A protein surface crowded with arginine and lysine poses a particular problem: a binder must accommodate those charges while also covering the nonpolar side chains among them, and burying any polar group costs it its water. The target here was such a surface, on a regulatory helix-turn-helix protein of the AraC family from Bacteroidota, possibly a single domain of it. The binder was a nanobody.

Target sequence: MPVRRCRSIYIKYKVKIIETRLLSSDMRINEMVDEFKFSDESHLNRVFKKYKGMSPSSFRKNELAKFLV

Starting nanobody: QVQLVESGGGLVQSGDSLRLSCTASGRTIIDLDLGWYRQAPGKRRELVADIDDDGDTFYADSVKGRFTISRDNTKDTVYLQMNSLKPEDTAVYYCNAQDLVLNLLYWGKGTQVTVSS

All structures and binding effects described here were predicted, and none was measured. Residues are numbered sequentially along each chain, without an antibody numbering scheme.

In the starting model, aspartates of the nanobody's CDR1 and CDR2 faced target R4, R7, R46 and K50, all in helices. CDR3 lay over target Y10, I11, F38 and V47, and framework Y37 met the target loop at S39 and D40. Every edit was made in the nanobody, and each variant was compared with the baseline, the best design up to that point.

## Variant 1

D33E with D53S was computed to be unfavorable. D33 in CDR1 had formed a salt bridge with target R7 and a hydrogen bond to H43, while D53 in CDR2 had paired with R4 and R7. Lengthening one acid and removing the other may have disturbed this network, but the variant could not be placed reliably on the target.

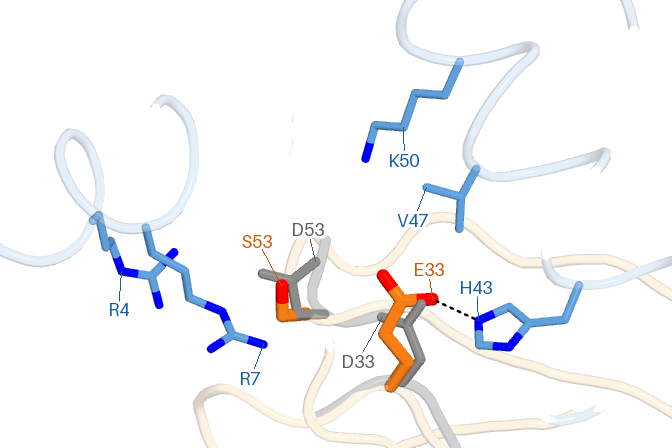
D33E and D53S near target R4, R7 and H43, with old side chains in gray, new ones in orange and target residues in blue. Each close-up shows one of several predicted models, with close polar atoms joined by dashes; the discussion ignores those that don't recur across predictions.

## Variant 2

The predicted effect of D33N with F58Q was negative. Asparagine removed the charge that had paired with target R7, and glutamine replaced a CDR2 ring that had rested against target R46. Either could have mattered, and no dependable structure emerged to separate them.

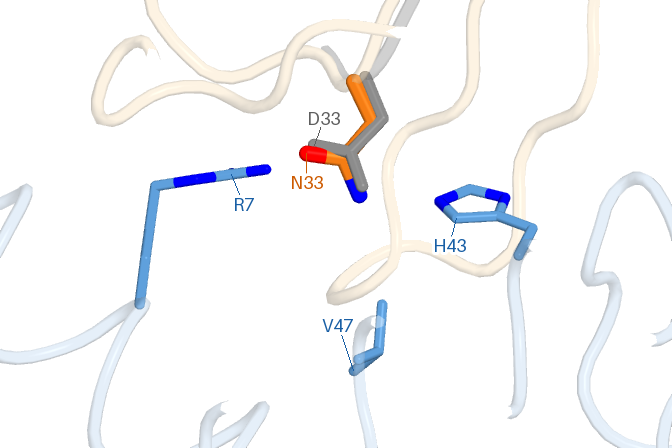
D33N with target R7, H43 and V47.

## Variant 3

L100Y and L105P, both in CDR3, made the nanobody less likely to bind, by the model. L100 had nestled among target I11, F38 and V47, and L105 had touched S39. Tyrosine may have been too large, or proline may have constrained the loop, though the new arrangement remained uncertain.

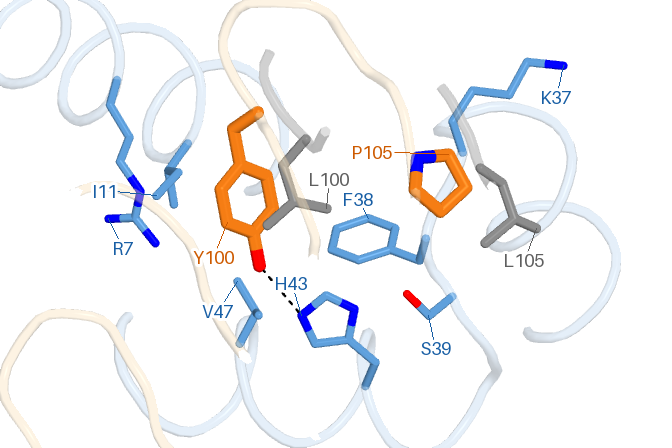
L100Y and L105P with target I11, F38, S39 and V47.

## Variant 4

Q98L with V101I was computed to be about neutral, and the baseline stayed. In CDR3, L98 kept the glutamine's contact with target H43 and reached K37 and F38, while I101 lay against target R7 and Y10 as valine had. Binder L105 lost its hold on target S39, which perhaps offset the added packing.

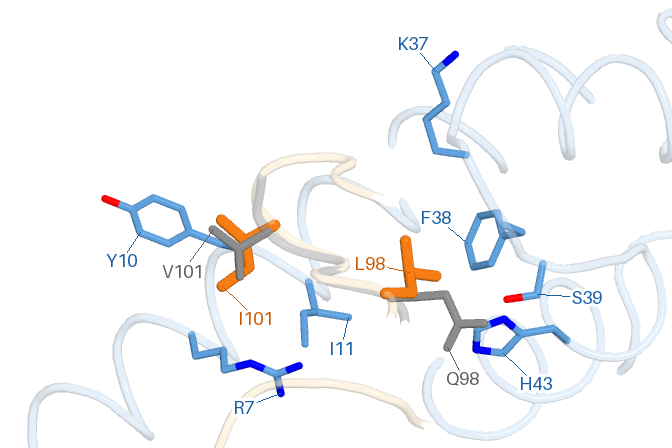
Q98L and V101I with target R7, Y10, K37, F38 and H43.

## Variant 5

N96F with L105F was predicted to destabilize the complex. In CDR3, N96 had only grazed target S39, and L105 had leaned on the same serine. Two aromatic rings may have crowded this polar loop, but the model settled on no trustworthy geometry.

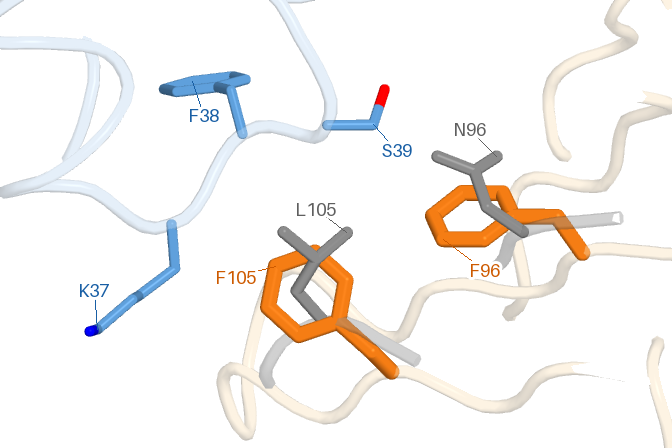
N96F and L105F with target K37, F38 and S39.

## Variant 6

For D33P with D54S, the predicted effect was negative. Proline could not reproduce D33's polar bonds to target R7 and H43, and serine lacked the charge with which D54 in CDR2 had engaged R4 and K50. Lost charge pairing was a plausible cause, although the binding mode was unresolved.

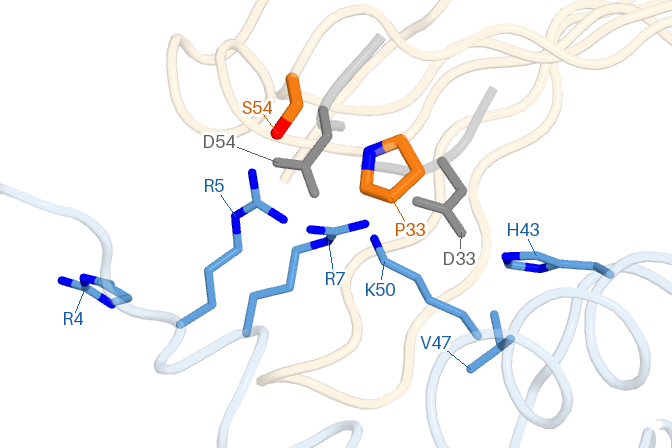
D33P and D54S with target R4, R7, H43 and K50.

## Variant 7

D54N with L100I was computed to be unfavorable. The first edit neutralized a partner of target R4 and K50, and the second moved the branch point of the side chain lying against I11, F38 and V47. Both preserved size, so charge or shape may have mattered, but no reliable complex showed which.

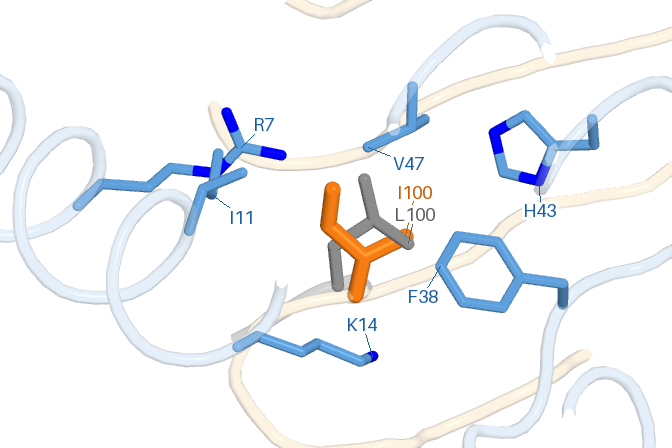
L100I with target I11, F38 and V47.

## Variant 8

D31N with Q98M left the nanobody about as likely to bind, by the model, and was not kept. N31 in CDR1 retained the packing and backbone hydrogen bond to target R7, neither of which needs a side-chain charge. M98 lay against target H43 as glutamine had.

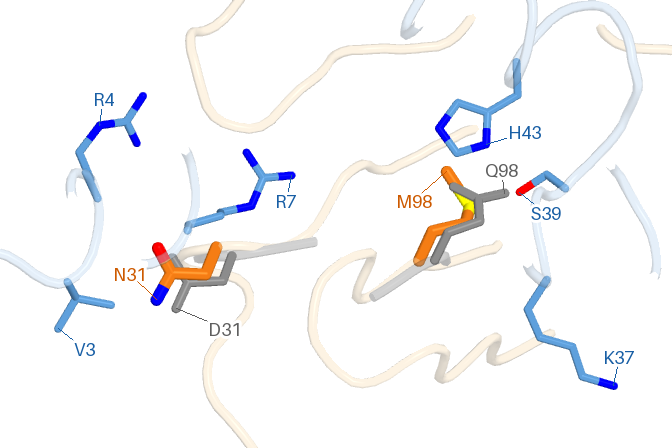
D31N and Q98M with target R7 and H43.

## Variant 9

The predicted effect of D50E was negligible, so the baseline stood. The longer CDR2 acid kept its salt bridge with target R46 and also packed against and hydrogen-bonded to H43. Why these additions brought no gain was unclear.

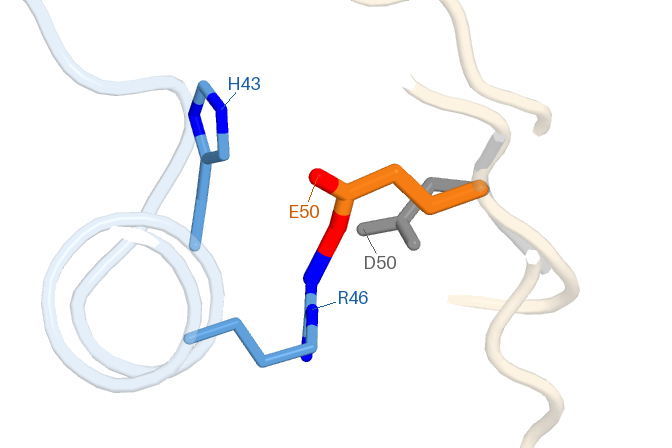
D50E with target H43 and R46.

## Variant 10

Q98R was predicted to stabilize the complex greatly and became the baseline. Glutamine had touched only target H43, whereas arginine also packed against S39 and hydrogen-bonded to it. Binder L100 gained contact with H43 too. The closer fit apparently outweighed placing a positive charge near target R46.

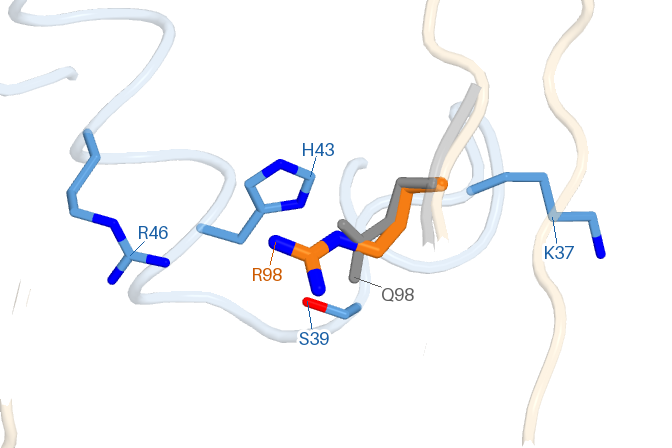
Q98R with target S39, H43 and R46.

## Variant 11

D50Q was computed to be strongly unfavorable. D50 had packed against target R46 and formed a salt bridge with it, and the variant had no credible docked structure. With binder R98 now close to R46, the acid may have been needed to offset the neighboring positive charges.

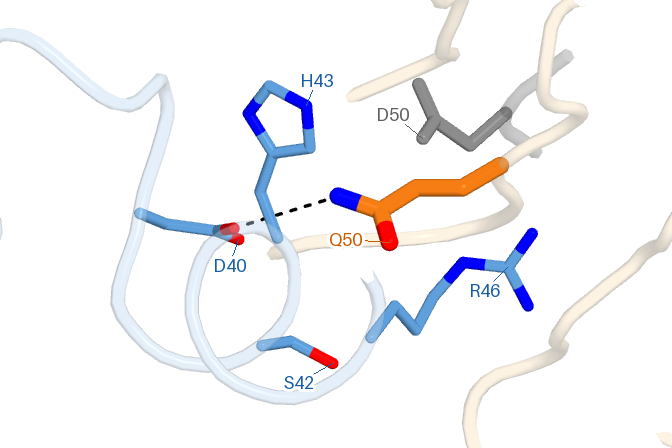
D50Q with target H43 and R46.

## Variant 12

D53W with R98V made binding more likely, by the model, and both edits were carried forward. Tryptophan gave up the salt bridges to target R4 and R7 but spread across R4, R7, S8 and I11. Valine kept the packing on target S39 and H43, losing the hydrogen bond to S39 and the like charge beside R46.

Elsewhere, binder D99 paired with target R7 and binder N96 hydrogen-bonded to S39, while binder Y37 lost its hydrogen bond to that serine and L105 its packing. Broader nonpolar contact and reduced repulsion were both plausible explanations, and neither edit could be credited alone.

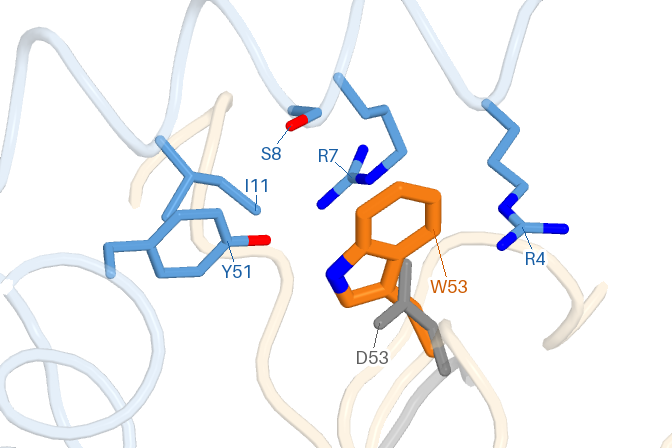
D53W with target R4, R7, S8 and I11.

## Variant 13

The predicted effect of D31Y with D33Q was strongly negative. Y31 packed against target V3, R4 and R7 but lacked the earlier backbone hydrogen bond to R7, while Q33 met H43 as aspartate had. Binder W53 lost contact with target R4 and R7, suggesting that tyrosine competed for that surface. Removing two acids may also have weakened attraction to the basic site.

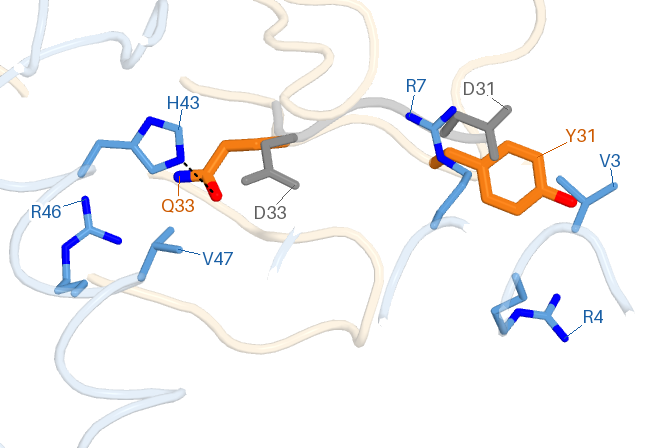
D31Y and D33Q with target V3, R4, R7 and H43.

## Variant 14

N103S was computed to make little difference and was not retained. Serine preserved this CDR3 position's hydrogen bond to target K14 and its contact with K37, so either small polar residue seemed adequate. Around target S39, binder Y37 and L105 regained contacts as N96 lost its own.

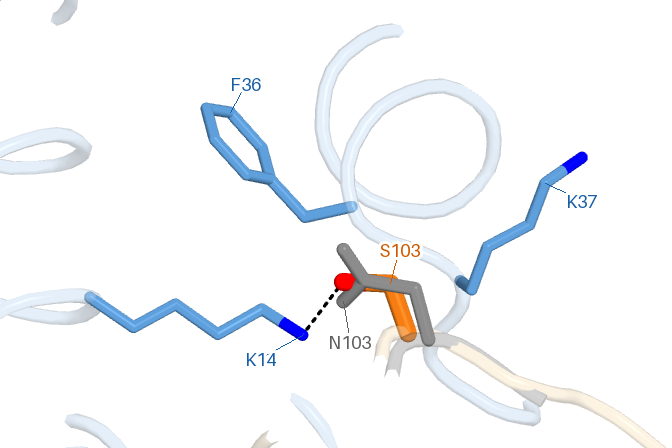
N103S with target K14 and K37.

## Variant 15

F58Y with V98R was predicted to destabilize the complex markedly. Y58 rested on target R46 as phenylalanine had. R98 kept the packing on target S39 and H43 and added a hydrogen bond to H43, while binder D33 stopped packing against that histidine. These contacts did not explain so large a drop. Arginine had been favorable in variant 10, so either its value depended on its surroundings or the tyrosine hydroxyl was costly.

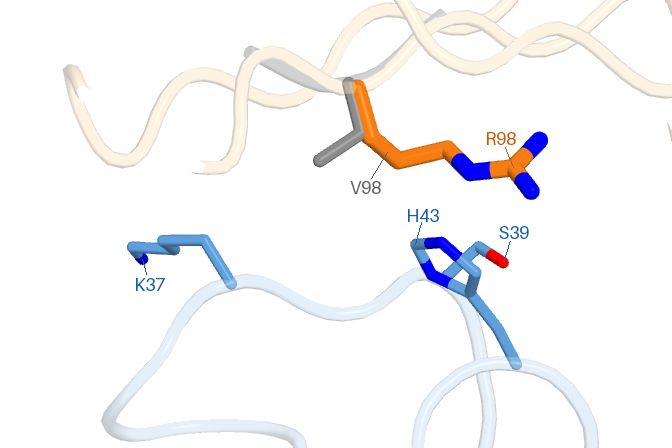
V98R with target S39 and H43.

## Variant 16

D50Q with D54E was computed to be favorable and became the baseline. Q50 exchanged the salt bridge to target R46 for a hydrogen bond and packed against H43, while E54 kept the salt bridge to K50. Binder Y37 and L105 recovered contacts with target S39, and N96 lost its bond there.

D50Q had been strongly unfavorable in variant 11, when the binder carried R98. With valine at that position, a neutral residue at 50 may have become affordable, although W53 and E54 also distinguished the two designs.

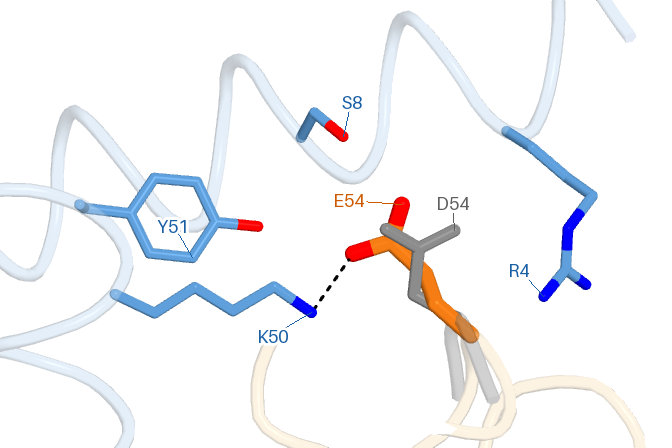
D54E with target R4 and K50.

## What the predictions favored

The best design was variant 16, which differed from the start by D50Q, D53W, D54E and Q98V. Its interface was modelled with confidence, and it was predicted to be far more likely to bind than the starting nanobody.

Final nanobody: QVQLVESGGGLVQSGDSLRLSCTASGRTIIDLDLGWYRQAPGKRRELVAQIDWEGDTFYADSVKGRFTISRDNTKDTVYLQMNSLKPEDTAVYYCNAVDLVLNLLYWGKGTQVTVSS

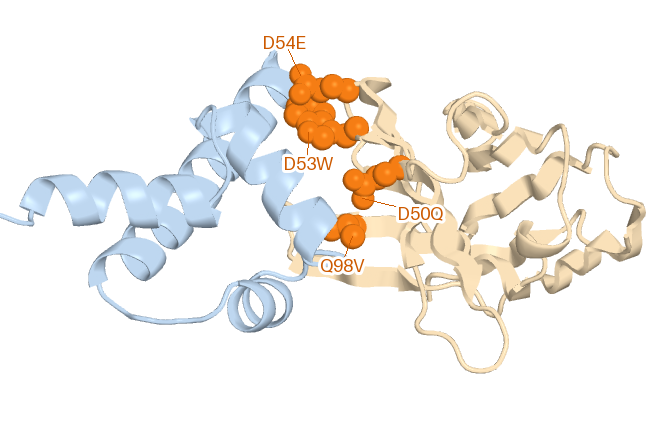
The whole final complex, with the target in pale blue, the binder in pale orange and side chains that differ from the start as orange spheres.

The predictions favored a nonpolar center bordered by acids. Binder L100 covered target I11, F38, H43 and V47, V101 lay against R7 and Y10, and the broad ring of W53 covered R4, R7, S8 and I11. Around them, binder D31 paired with target R4, D99 with R7, and D52, E54 and D56 with K50. Binder D33 and Y37 supplied hydrogen bonds to target H43 and the S39–D40 loop, and a small polar residue at 103 served target K14.

Binder positions 50 and 98 appeared best chosen together. Arginine at 98 was favored alongside D50, while the best design combined compact, nonpolar V98 with Q50, a neutral hydrogen-bonding partner for target R46.

The predictions argued against removing the acid at 50 while 98 was arginine. They also disfavored every variant that replaced D33, F58, L100 or L105, or neutralized position 54. Those edits always came in pairs, so they marked positions to treat cautiously without establishing that each was essential.